User: An arginine on a helix of 3-dehydroquinate dehydratase from Bacteroidota meets my minibinder through both charge and packing. How does the rest of the interface fit around it?

Target: MSTNSLIEPLSTPTPAQPAILILNGPNLVNVGQREAEIYGSTPLVPYLEQLARDTTEATIAIRYSHYEGALIEYLYMAQELGYQAVILNAGGYTHTSVALADTIRAIALPVIEVHISQPVARESYRHTSLIAPYCRGSIAGFGVASYDLAVRAAIQLSR

Starting binder: MKIEVEPLRDVDYSNPEVQEDIKQAKKWIKELVEEGKIKDQVVMLFKDLDGNFLADILFKIKN

Advisor: That arginine, target R152, faces the binder's first helix. The binder's second strand pairs with the target strand at S138 and A140, while its third meets target R122 and R126. Nothing here is measured: structures and binding outcomes alike are computed. Each round is compared with the working design, the best so far.

User: What is the verdict on L58F: tighter, looser or the same?

Advisor: Looser, by prediction. L58, on the binder's third strand, rests against target R122. With phenylalanine the model finds no reliable placement for the binder, perhaps because the rigid ring fits poorly beside that arginine. Leucine stays.

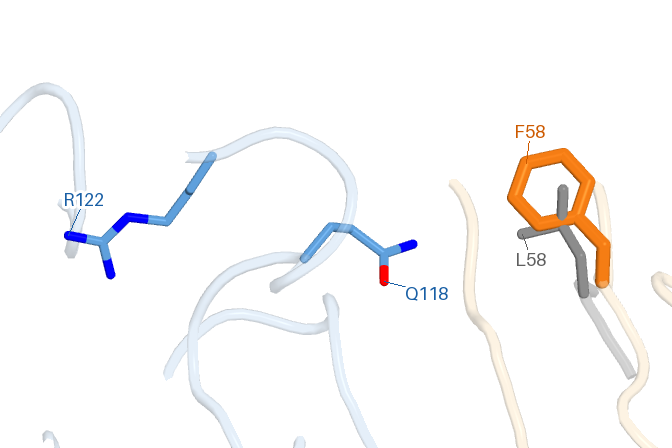
L58F near target Q118 and R122, with the old side chain gray, the new one orange and target residues blue. Each close-up shows one of several predicted models, with close polar atoms joined by dashes; only those that persist from model to model count as bonds in the text.

User: Is L45M predicted to improve on the working design?

Advisor: Yes, an improvement. This second-strand position keeps its backbone hydrogen bond and packing with target S138 and now reaches G137, plausibly because methionine is longer and more flexible. Elsewhere, binder W28 gains target L149, while some contacts lapse, including binder E35's salt bridge to target R152. The swap is carried forward.

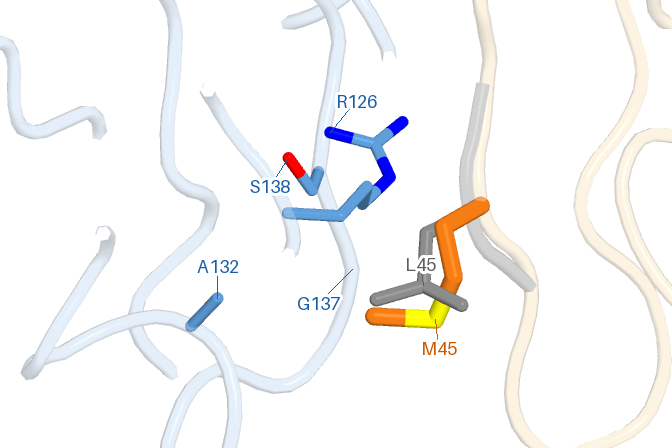
L45M with target R126, A132, G137 and S138.

User: In the model, does I29V tighten or loosen the complex?

Advisor: It loosens it greatly. I29, on the binder's helix, leans on target L149. Valine is a carbon smaller and leaves the docking uncertain, suggesting that the extra nonpolar bulk matters. I29 remains.

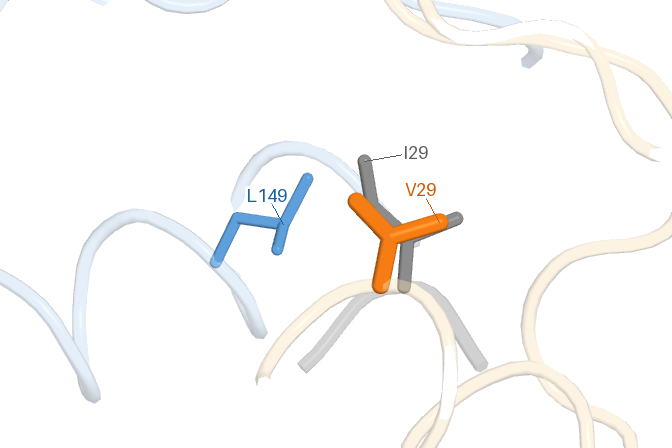
I29V beside target L149.

User: Is binding preserved with D48E?

Advisor: No, predicted binding drops sharply. Binder loop residue D48 has a backbone hydrogen bond to target R136. Glutamate keeps the charge yet gives no dependable complex, which that contact doesn't explain. The swap is dropped.

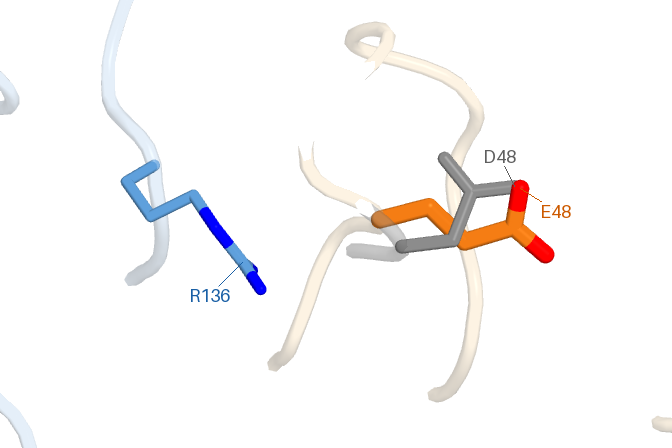
D48E beside target R136.

User: After Q41F, how well does the binder bind?

Advisor: Far less well, the model predicts. Q41, on the binder's second strand, lies against target P119. With phenylalanine no clear binding arrangement emerges, so this spot may need a slimmer or more polar side chain. Glutamine stays.

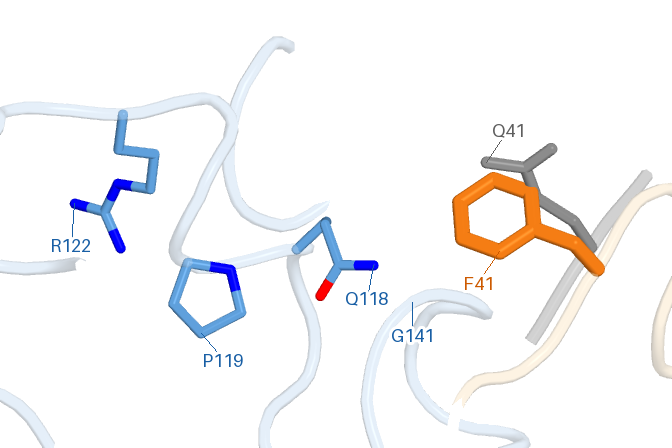
Q41F among target Q118, P119, R122 and G141.

User: And the verdict on V42M?

Advisor: Much looser in the prediction. Binder V42 nestles against target G141 and L149, whereas the methionine variant cannot be placed with confidence. A long side chain may crowd a space suited to compact valine, which is retained.

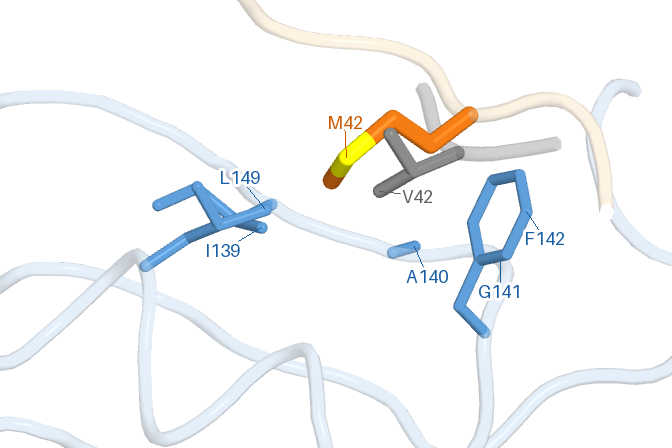
V42M with target I139, A140, G141, F142 and L149.

User: Is W28D expected to be an improvement?

Advisor: No, a large step backward. From the binder's helix, W28 spreads over target L149, R152, A153 and Q156. Aspartate leaves no trustworthy complex, probably because a small charged group cannot replace that broad ring. Tryptophan stays.

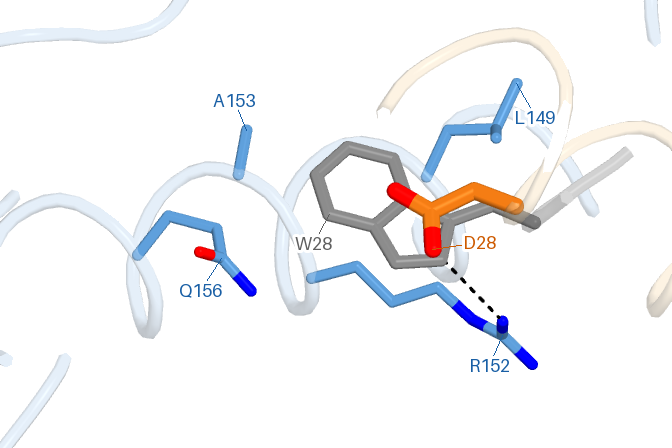
W28D facing target L149, R152, A153 and Q156.

User: Does V42T+L49M tighten or loosen the modelled complex?

Advisor: It loosens it severely. Binder V42 sits against target G141 and L149, while binder L49, in a loop, only grazes target R136. After both swaps the binder's position is uncertain. Threonine's hydroxyl may be unwelcome in a nonpolar spot, but the effects cannot be separated. Neither is kept.

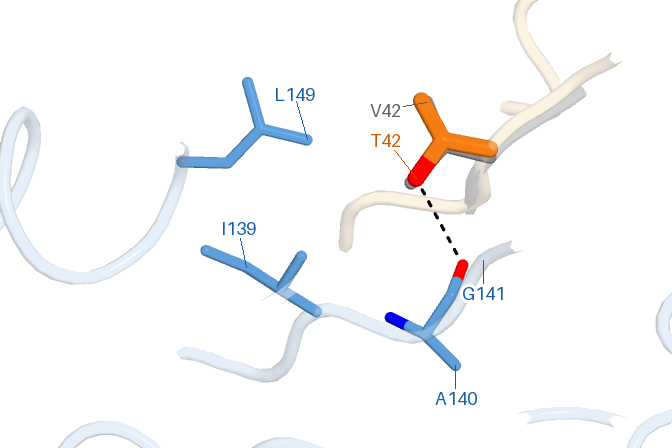
V42T with target I139, A140, G141 and L149.

User: Does binding survive M45I?

Advisor: No, it is predicted to fall steeply. Binder M45 lies along target G137 and S138, and isoleucine yields no convincing fit. Since methionine also beats leucine, an unbranched chain seems to suit this surface best. M45 remains.

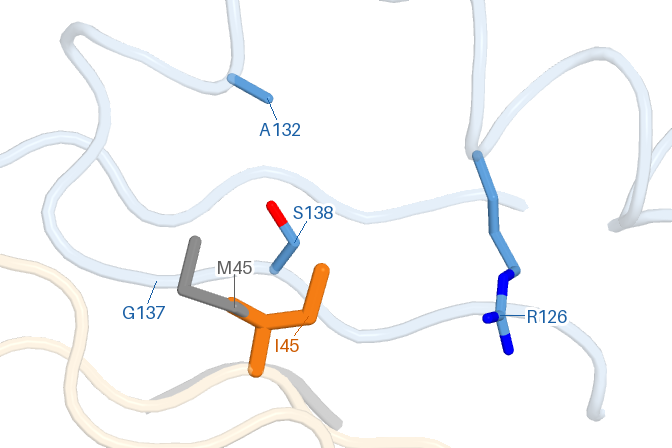
M45I near target R126, A132, G137 and S138.

User: How well does it bind after E31D?

Advisor: Less well, according to the model. Either acid on the binder's helix forms a salt bridge with target R152, and binder I38 even regains target L149. The contacts don't explain the decline, though shorter aspartate might bridge less comfortably. Glutamate stays.

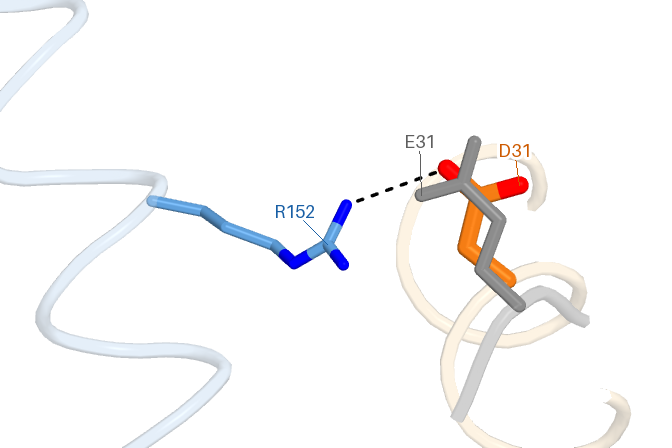
E31D opposite target R152.

User: Tighter, looser or the same for M44F?

Advisor: Far looser, as computed. M44, on the binder's second strand, presses against target I139. Phenylalanine leaves the complex unresolved; it is also hydrophobic, so shape is the likelier problem. The swap is discarded.

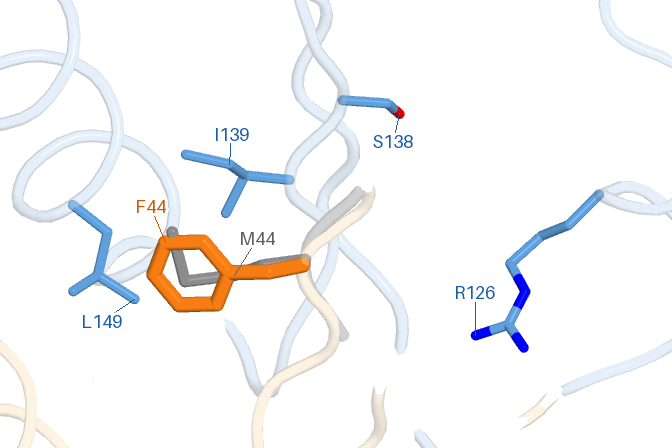
M44F among target R126, S138, I139 and L149.

User: Does the model rate L49E an improvement?

Advisor: Yes, it does. Old and new side chains alike merely brush target R136. Elsewhere, binder E6 gains a salt bridge with target R122, and binder R9 comes near the like-charged target R126. Glutamate may suit the positive surroundings of target R136, though no salt bridge appears there. E49 joins the working design.

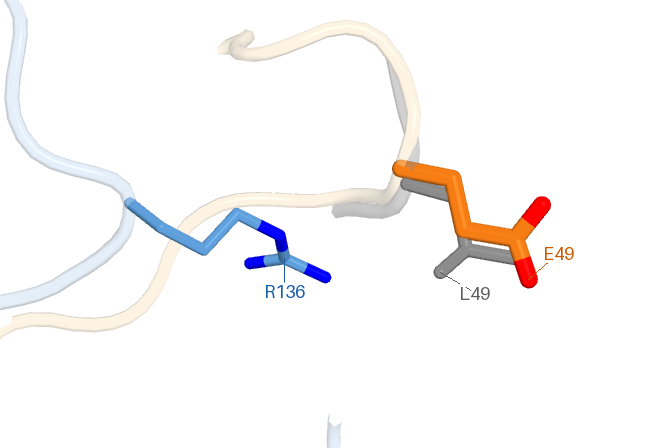
L49E beside target R136.

User: Does Q41E+V42N tighten or loosen the computed complex?

Advisor: It loosens it markedly. In the working design, binder Q41 hydrogen-bonds to and rests on target Q118, and binder V42 touches target L149. Afterward E41 has no steady partner, N42 meets target F142 instead, and the binder shifts, its E6 and L8 losing target R122. Either swap could be responsible, and both are dropped.

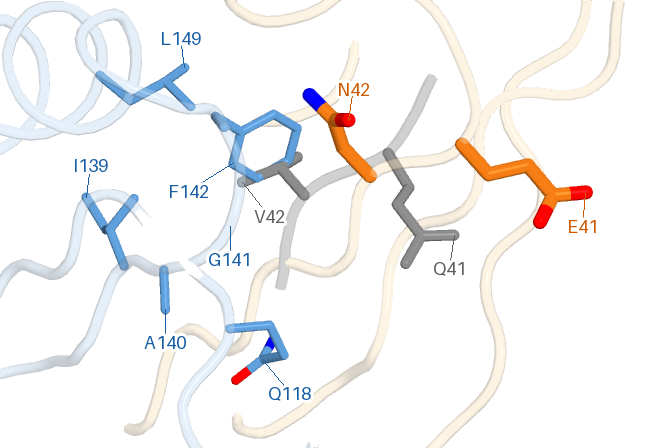
Q41E+V42N with target Q118, I139, A140, G141, F142 and L149.

User: Is binding preserved with D21F+V43Q?

Advisor: Preserved and improved, in the prediction. Binder helix position 21 has no steady target contact before or after. Strand position 43 keeps its backbone bond to target A140 but stops touching R122. Binder F46 now settles against target I112, G137 and I139, while binder I29 leaves target L149. The new packing may explain the gain, but this round cannot credit either swap alone. Both are kept.

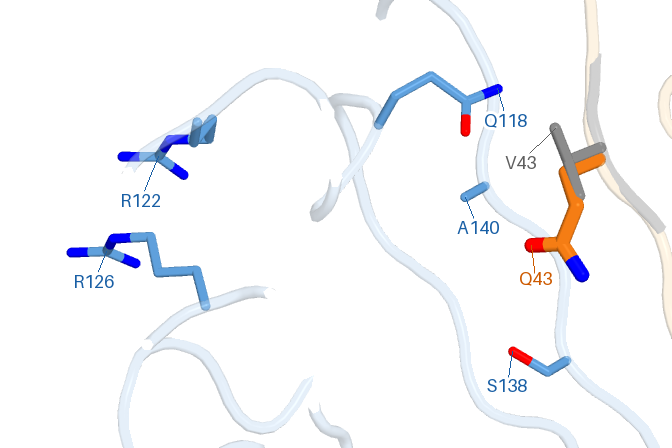
V43Q among target Q118, R122, R126, S138 and A140.

User: After I38L, how well does it bind?

Advisor: Much better, the model predicts. In this binder loop, isoleucine touches target A145 and L149, and leucine only A145. Binder L8 gains packing against target R126, while binder K37 loses target Y47. These changes don't readily explain so large a gain; leucine's different branching may let the loop sit more easily. L38 is carried forward.

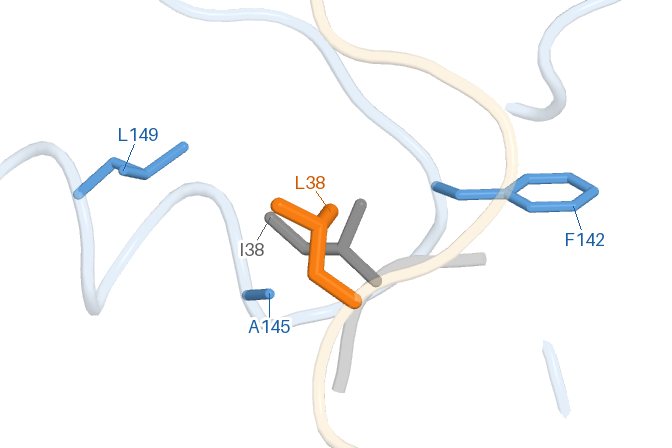
I38L near target F142, A145 and L149.

User: What is the verdict on Q43V?

Advisor: Looser, by prediction. Restoring valine keeps the backbone bond to target A140, but binder L8 loses its packing against target R126. This supports a contribution from glutamine itself, perhaps an indirect one, so Q43 stays.

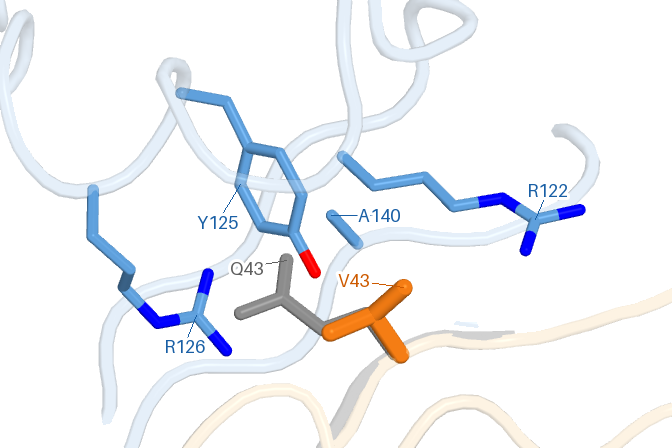
Q43V with target R122, Y125, R126 and A140.

User: Is D48R predicted to be an improvement?

Advisor: No, roughly equal. Arginine only skims target R136, where aspartate has a backbone hydrogen bond, and binder K47 loses its bond to the backbone of target C135. With arginine tolerated and glutamate harmful in an earlier design, neither charge nor length alone explains this position. D48 remains.

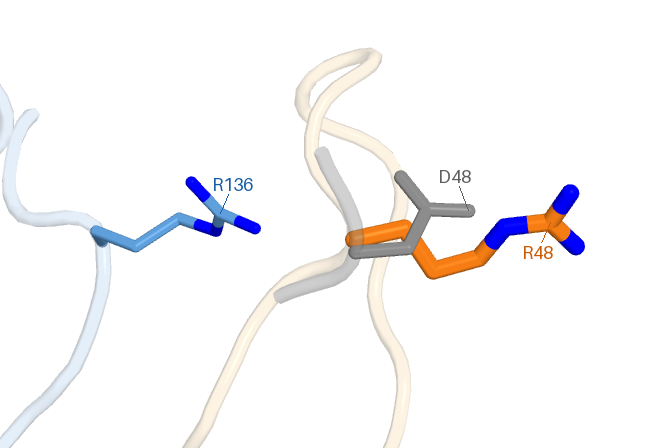
D48R beside target R136.

User: Which design comes out best overall?

Advisor: The one carrying D21F+I38L+V43Q+L45M+L49E, predicted to bind far better than the start, with a confidently modelled interface.

Final binder: MKIEVEPLRDVDYSNPEVQEFIKQAKKWIKELVEEGKLKDQVQMMFKDEDGNFLADILFKIKN

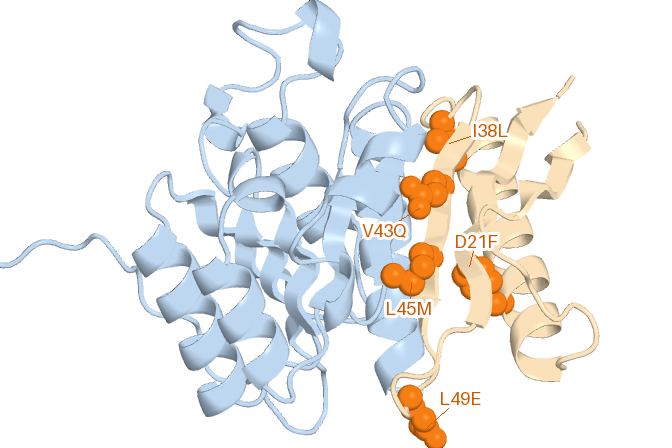
The final complex, with the target pale blue, the binder pale orange and side chains that differ from the start as orange spheres.

User: What does this target want from a binder?

Advisor: The predictions favor a strand whose backbone pairs with target A140, S138 and R136 through binder positions 43, 45 and 47. Along it they prefer glutamine at 41 and 43, compact valine at 42 against target L149, and flexible methionines at 44 and 45, with binder F46 covering target I112 and I139.

On the binder's helix, they favor broad W28, isoleucine at 29, and glutamate at 31, which joins E35 in pairing with target R152. In the binder's loops, leucine suits 38 and glutamate 49. On its third strand, D56 pairs with target R126 and L58 rests on target R122.

They argue against phenylalanine at binder positions 41, 44 and 58, smaller side chains at 28, 29 and 31, branching at 45, glutamate at 48 and methionine at 42. Polar residues at 42 also look risky, though they appear only alongside other swaps.